The target is the twitching motility protein PilT from Enterobacteriaceae.

Target sequence: MSFRRRRKIRFRSQLAGSLCAVLAQKLLPARQGGRVALYELLVNTPAVANLIREGKVHQLPGVMQTGMQAGMLTFTQSFQQRVAAGAL

Starting nanobody, numbered sequentially along the chain: QVQLQESGGGLVQAGGSLRLSCAASGRTSSISIMGWFRQAPGKEREFVAAILLSGGSTNYADSVKGRFTISRDNAKNTVYLQMNSLKPEDTAVYYCAAIVRIGSDDSRLYWGQGTQVTVSS

Predicted starting complex, target first:
């Protein structure tokens, strides 16, 4: 195993063990004036931590999309919610 | 500035299929989300499907899951809505939407002019 591969594995293990959540935001003009945000929230559940540790970040969107009870949300779900609420 | 042009609408029998296209032009490199919405006469505009262009994550309204598929052509700045097993209640004007990043947190929402889909029983 190369030194670069061992460092990547150690970094992913440290991140998987310490991450709490990642919040990303997109601000848009609201339909009625002012600003409204879209959110994407990744919560570091055991499933998410395993994906991070294994370097499988491309699988995170699927876990977020089905993780509403854990508080997770994707930008496309947030977009749907804002339009349904009349904010966009 | 981004312009969106929908195409592919028309009249179709119940059970049939249509494929809508939405071509984006202008400052397309900063488009982050594209999606499809629809509005039937006398109703509010409703979400149909959206795709996140960085990674291809999708979301669908419950009423269209399993029948409609959103996809994209990265090379052409175009998204598609493949609509199968169409029902009369899918009759609406279908609008393309794009969310475009213009600053670090700041974005703009653009709408197309719409394409009519009519499903006859």
């Amino acid at each position: 195993m190369s030194f670069r591969r061992r460092r990547k594995i150690r970094f992913r293990s440290q991140l998987a063990g310490s991450l709490c959540a990642v919040l990303a935001q997109k601000l848009l003009p609201a339909r009625q004036g002012g600003r409204v945000a879209l959110y994407e929230l990744l919560v570091n559940t055991p499933a998410v931590a395993n994906l991070i540790r294994e370097g499988k970040v491309h699988q995170l969107p699927g876990v977020m999309q089905t993780g509403m009870q854990a508080g997770m949300l994707t930008f496309t779900q947030s977009f749907q919610q804002r339009v349904a609420a009349g904010a966009l | 500035q981004v312009q969106l042009q929908e195409s592919g609408g028309g009249l179709v029998q119940a059970g049939g299929s249509l494929r809508l296209s939405c071509a984006a032009s202008g400052r397309t490199s900063s488009i982050s989300i594209m999606g499809w919405f629809r509005q039937a006469p006398g109703k509010e505009r409703e979400f149909v499907a959206a795709i996140l262009l960085s990674g291809g994550s999708t979301n669908y309204a419950d009423s269209v899951k399993g029948r409609f598929t959103i996809s994209r052509d990265n090379a052409k700045n175009t998204v598609y809505l493949q609509m199968n097993s169409l029902k009369p209640e899918d009759t609406a004007v279908y609008y393309c939407a794009a969310i475009v990043r213009i600053g670090s947190d700041d974005s703009r929402l653009y709408w197309g002019q719409g394409t009519q889909v009519t499903v006859s029983s």

All structures and binding effects here come from computational prediction, not from laboratory experiments.

## Round 1

Do Ile33Phe, Ser57Asn and Leu109Tyr together bind better or worse than the baseline, the best design so far? Far worse, by prediction. The binder's Ile33 and Leu109 rest against the target's Phe79, also reaching Phe75 and Leu88 respectively, while Ser57 only grazes the surface. The variant has no reliable placement. Larger rings may crowd this hydrophobic patch, but no substitution can be blamed individually.

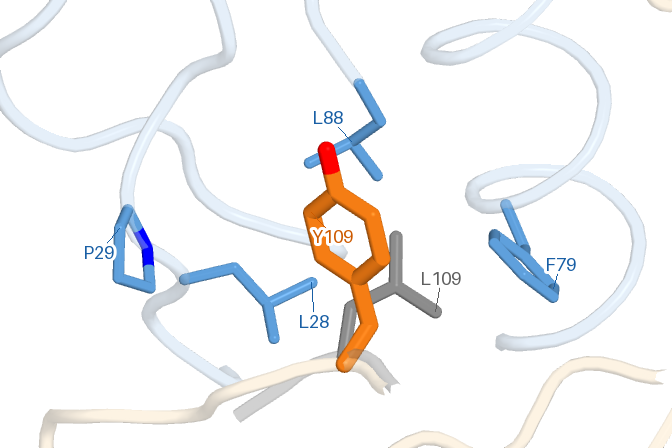
Leu109Tyr overlaid on the baseline pose near Leu28, Pro29, Phe79 and Leu88, with the old side chain gray, the new one orange and target residues blue. Throughout, dashed lines are the polar contacts of just the one model drawn; the description keeps to bonds found in a majority of the models.

## Round 2

Is Asp105Pro beneficial, detrimental or neutral? Strongly detrimental in the prediction. Asp105, in CDR3, lies against the target's Leu27 and shares a backbone hydrogen bond with it. Proline lacks an amide hydrogen and restricts the backbone, which may explain why no dependable complex emerges.

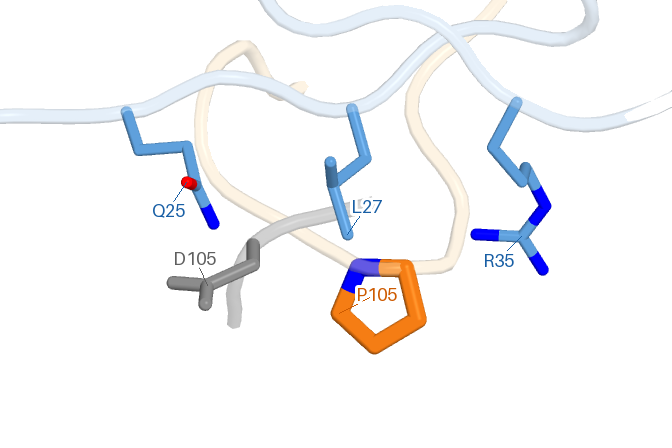
Asp105Pro overlaid on the baseline pose, with target Gln25, Leu27 and Arg35.

## Round 3

Would dropping Ser104Gly mean missing a better binder? No, predicted binding is about the same. Neither residue at this CDR3 position holds a steady target contact. Neighboring Asp105 gains packing and a hydrogen bond with the target's Gln25, without evident benefit, so Ser104 stays.

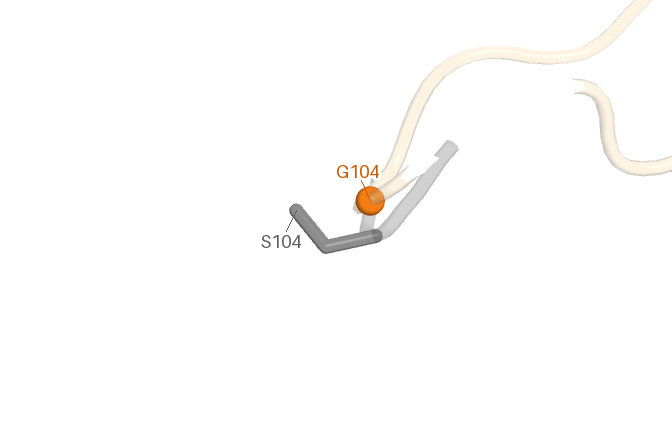
Ser104Gly, with no target residue close enough to draw.

## Round 4

Thr58Val, Ile99Pro and Asp106Ser: keep or toss? Toss; modelled binding worsens sharply. In the baseline, Thr58 hydrogen-bonds through its backbone to the target's Gln65, Ile99 sits against Leu28 and Phe79, and Asp106 forms a salt bridge with Arg35. The variant's position is uncertain. Proline could distort the base of CDR3, though the three effects cannot be separated.

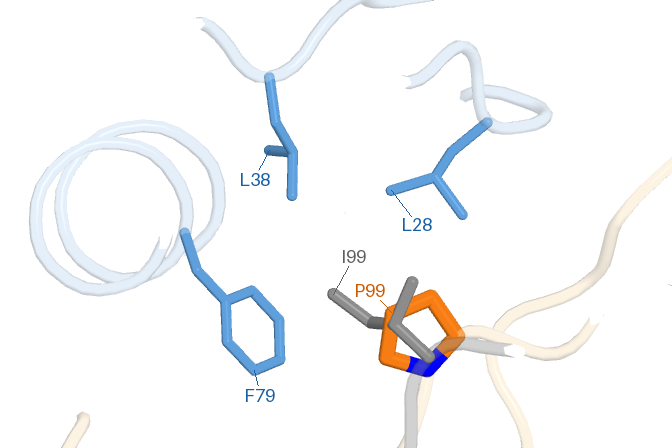
Ile99Pro overlaid on the baseline pose, with target Leu28, Leu38 and Phe79.

## Round 5

Is the combination Ile99Glu, Ser107Asp and Arg108Leu an upgrade? No, a large predicted downgrade. These CDR3 positions cover the target's Leu28, Pro29 and Phe79, and Ser107 pairs its backbone with Leu27. No convincing binding arrangement remains. Placing carboxylates against nonpolar side chains is a plausible cost, although none of the changes is tested alone.

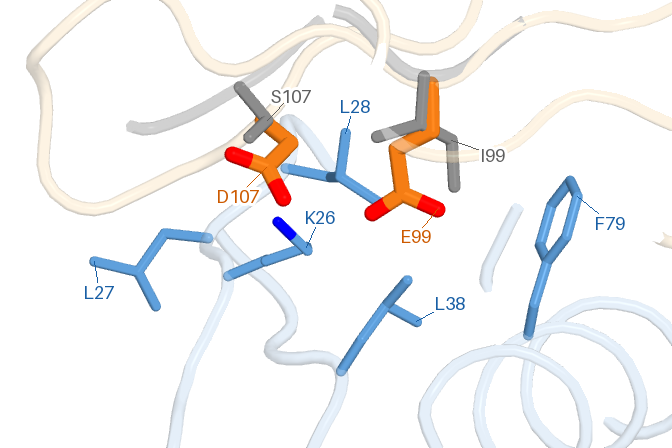
Ile99Glu and Ser107Asp overlaid on the baseline pose, with target Lys26, Leu27, Leu28, Leu38 and Phe79.

## Round 6

Is Met34Thr worth ordering for better binding? Yes, predicted binding improves, and this variant becomes the baseline. Neither methionine nor threonine at this CDR1 position steadily touches the target, so the contacts do not explain the gain. An indirect effect on loop shape is possible.

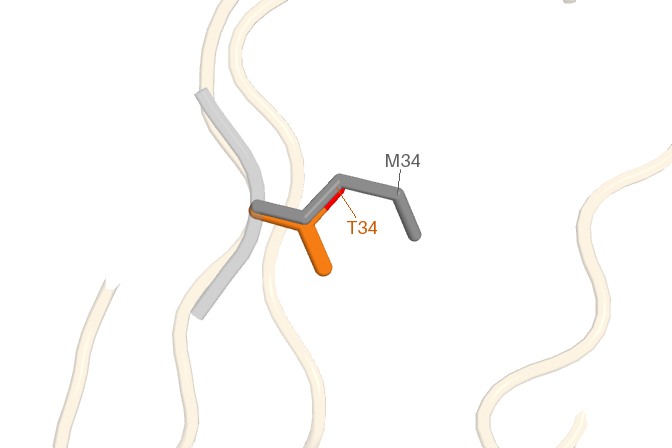
Met34Thr, with no target residue close enough to draw.

## Round 7

Which label fits Ser57Lys: beneficial, detrimental or neutral? Detrimental, with a large predicted loss. In the current baseline, Ser57 of CDR2 nestles against the target's Pro61. With lysine, the complex cannot be placed reliably, perhaps because a long, charged side chain does not fit there.

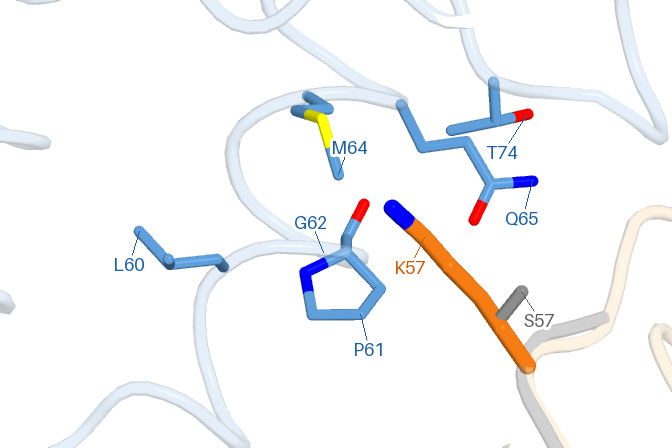
Ser57Lys overlaid on the baseline pose, with target residues including Pro61, Gly62 and Gln65.

## Round 8

With Thr34 in place, would skipping Asp105Pro mean missing a better binder? No, computed binding declines steeply again. Asp105 still pairs its backbone with the target's Leu27, and proline again leaves no trustworthy pose. The repeat supports the idea that this pairing needs an ordinary backbone.

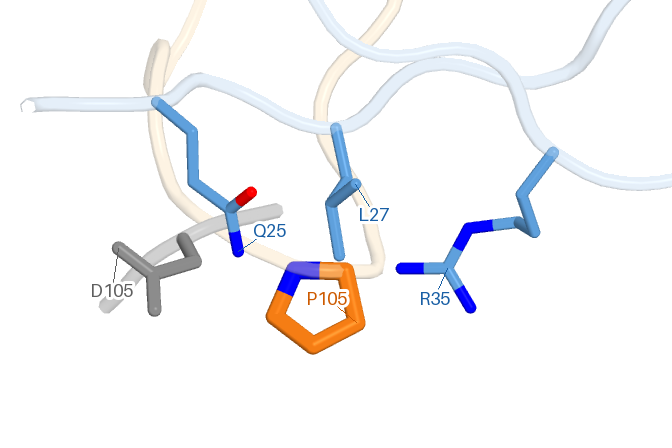
Asp105Pro overlaid on the baseline pose beside target Gln25, Leu27 and Arg35.

## Round 9

Keep or toss Ser57Leu? Toss; predicted binding is much weaker. The binder's serine touches the target's Pro61, whereas the leucine variant finds no clear placement. Since uncharged leucine fares badly just as lysine does, size is a likelier problem than charge.

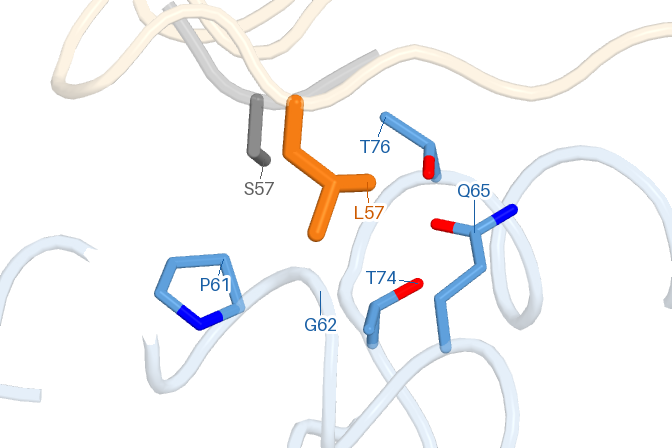
Ser57Leu, with target Pro61, Gly62, Gln65, Thr74 and Thr76.

## Round 10

Do Asp105Pro, Asp106Leu and Arg108Tyr make an upgrade? No, a major downgrade in modelled binding. The original CDR3 residues engage the target's Leu27, Arg35 and Pro29 respectively, and the new contacts cannot be read with confidence. Asp105Pro is already very damaging alone, so this says little about its companions.

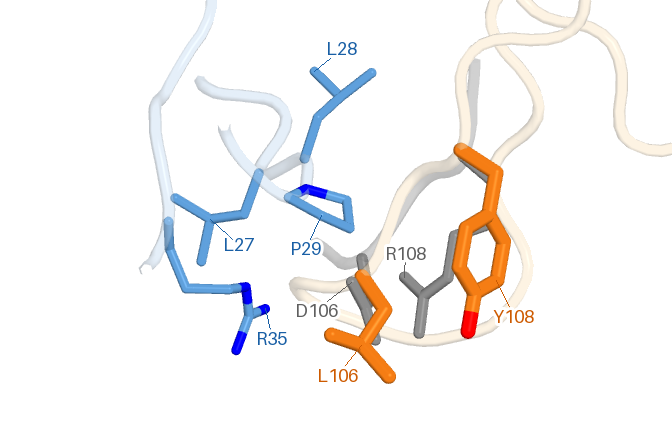
Arg108Tyr and Asp106Leu overlaid on the baseline pose, with target Leu27, Leu28, Pro29 and Arg35.

## Round 11

Does Ser107Pro bind better or worse than the baseline? Much worse, according to the prediction. Ser107 leans on the target's Leu28 and provides another backbone hydrogen bond to Leu27. The variant has no dependable pose, suggesting that proline disrupts the pairing here too.

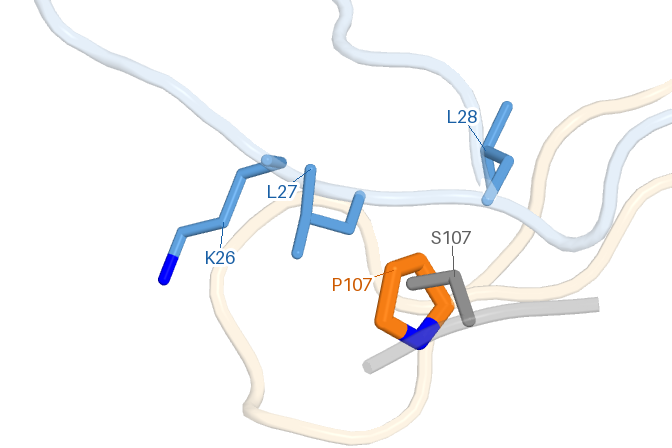
Ser107Pro, with target Lys26, Leu27 and Leu28.

## Round 12

Would Ile102Thr count as beneficial, detrimental or neutral? Neutral for predicted binding, so the baseline stands. This CDR3 position makes no lasting target contact with either side chain. The binder's Arg108 loses its contact with the target's Pro29, apparently at little cost.

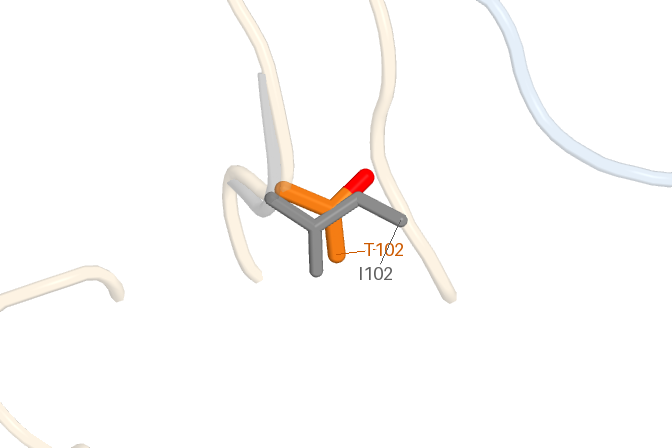
Ile102Thr, with no target residue close enough to draw.

## Round 13

Would leaving out Asp106Tyr sacrifice a better binder? No, it is predicted to bind about equally well and is not carried forward. Tyrosine trades the salt bridge to the target's Arg35 for packing against Leu27, Leu28, Pro29 and Arg35, while the binder's Arg108 loses Pro29. The ring's broad surface may compensate for the missing charge pair.

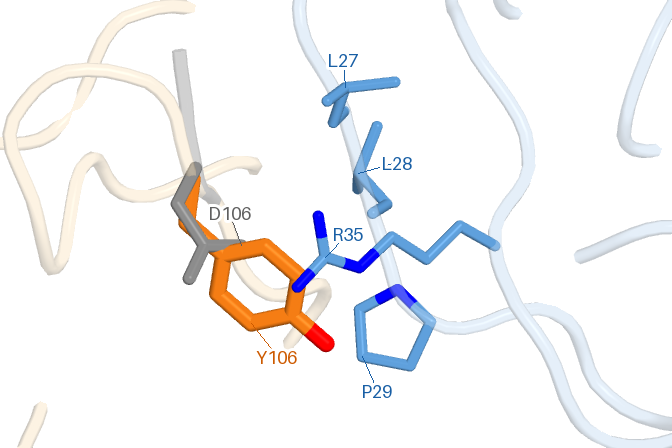
Asp106Tyr, with target Leu27, Leu28, Pro29 and Arg35.

## Round 14

Leu109Met: keep or toss? Toss; computed binding falls a long way. Leucine at this CDR3 position spans the target's Phe79 and Leu88, but methionine retains only Phe79. The binder's Arg108 also loses Pro29, yet that is tolerated in the previous two rounds. The loss of leucine's branched fit against Leu88 is therefore the likelier cause.

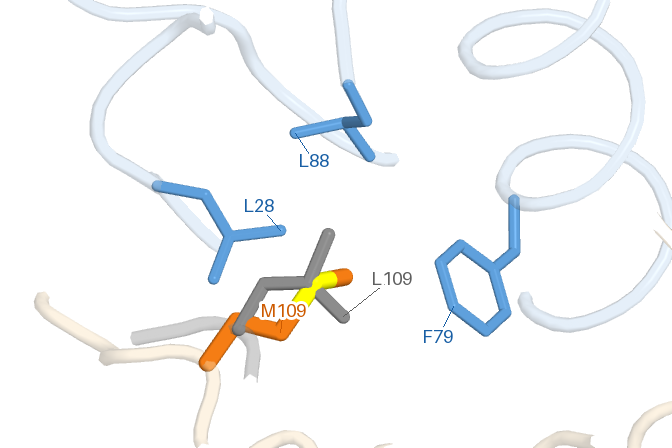
Leu109Met, with target Leu28, Phe79 and Leu88.

## Round 15

Are Asp105Asn, Asp106Ala and Arg108Tyr together an upgrade? No, a steep predicted downgrade. The baseline's CDR3 contacts with the target's Leu27, Arg35 and Pro29 give way to an uncertain pose. Alanine offers neither aspartate's charge nor tyrosine's surface at position 106, which may contribute, but the other substitutions could matter as much.

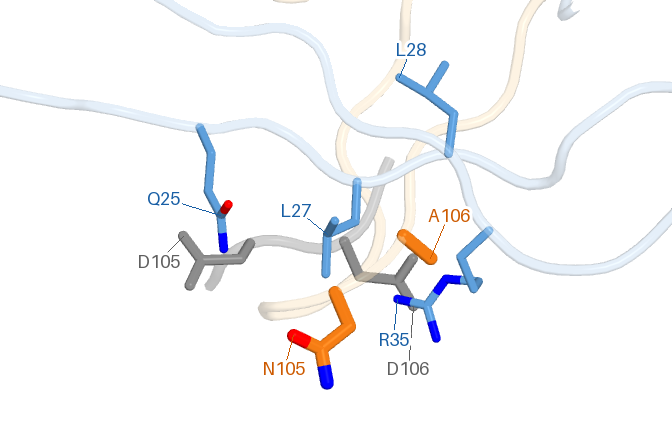
Asp105Asn and Asp106Ala overlaid on the baseline pose, with target Gln25, Leu27, Leu28 and Arg35.

## Round 16

Should Ser107Val bind better or worse than the baseline? Far worse; predicted binding drops heavily. Serine contacts the target's Leu27 backbone and Leu28, while valine yields no credible placement. Valine keeps its amide hydrogen, so the trouble may be its branching right beside the paired backbones.

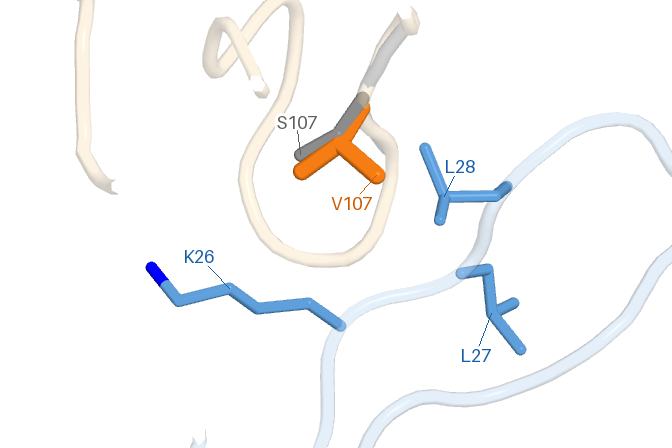
Ser107Val, with target Lys26, Leu27 and Leu28.

## Round 17

Is the set Ser57Leu, Ile99Phe and Asp105Asn beneficial, detrimental or neutral? Highly detrimental, by prediction. The original residues touch the target's Pro61, its Leu28 and Phe79, and its Leu27 backbone, respectively. The variant's contacts are unresolved. Ser57Leu alone causes a large loss, so the other two cannot be judged.

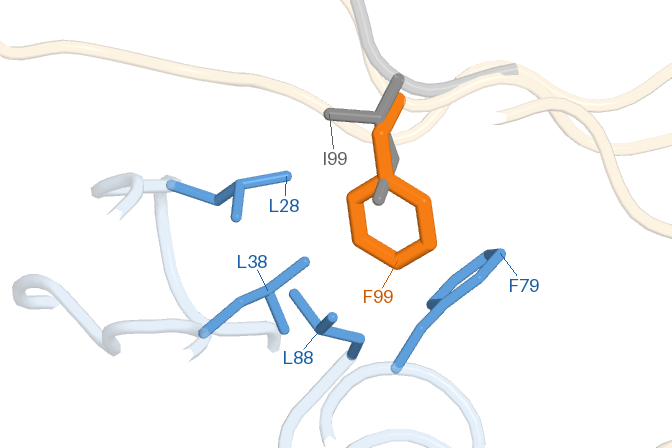
Ile99Phe, with target Leu28, Leu38, Phe79 and Leu88.

## Round 18

Would omitting Leu52Asp mean missing a better binder? Yes, it is predicted to bind better and becomes the baseline. Leu52, in CDR2, by now only brushes the target's Phe75 and Thr76, so little packing is at stake. Aspartate, however, lands near the target's Glu40, where like charges should repel. The contacts leave this gain unexplained.

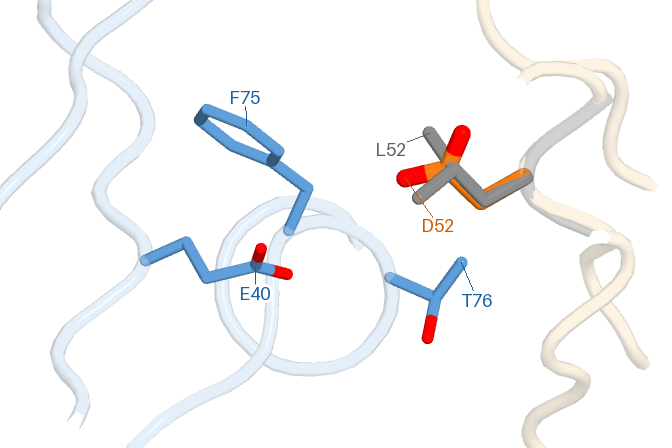
Leu52Asp, with target Glu40, Phe75 and Thr76.

## Round 19

Thr58Ser, Asn59His and Ser107His: keep or toss? Keep; modelled binding improves, and all three enter the baseline. Ser58 preserves the backbone hydrogen bond to the target's Gln65. His59 gives up asparagine's bond to the Thr76 backbone, but still rests on Thr76 and Gln77, hydrogen-bonds to Gln80 and now lies against it too. His107 keeps the Leu27 pairing and Leu28 contact while adding Lys26. The rings' extra packing may help, though no substitution can be credited alone.

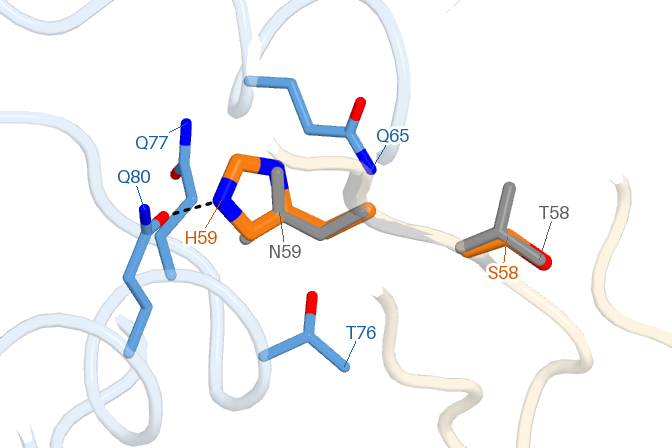
Asn59His and Thr58Ser, with target Gln65, Thr76, Gln77 and Gln80.

## What the target wants

The best design carries Met34Thr, Leu52Asp, Thr58Ser, Asn59His and Ser107His. Its predicted binding is far better than the starting nanobody's, with moderate confidence in the interface.

Final sequence: QVQLQESGGGLVQAGGSLRLSCAASGRTSSISITGWFRQAPGKEREFVAAIDLSGGSSHYADSVKGRFTISRDNAKNTVYLQMNSLKPEDTAVYYCAAIVRIGSDDHRLYWGQGTQVTVSS

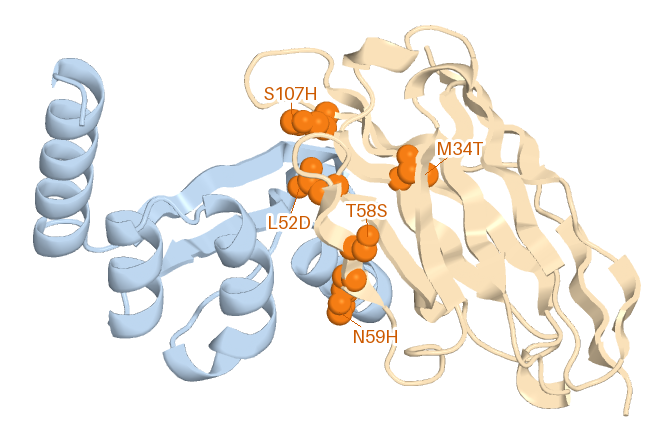
The final complex, with the target pale blue, the binder pale orange and the changed side chains as orange spheres.

The predictions favor hydrophobic coverage of the target's Phe79 and its surroundings by the binder's Ile33, Phe37, Ile99 and Leu109, with leucine at 109 also reaching Leu88. They favor backbone pairing from binder positions 105 and 107 to the target's Leu27. Serine or histidine suits 107, and 106 accepts either aspartate or tyrosine against the target's Arg35.

Around CDR2, the favored design has a small serine at 57 against the target's Pro61, a backbone bond from 58 to Gln65, and a hydrogen-bonding side chain at 59 facing Gln80, which Phe47 also touches. Thr34 and Asp52 are preferred for reasons the contacts do not reveal. The predictions argue against proline at 105 or 107, valine at 107, bulky residues at 57 and methionine at 109.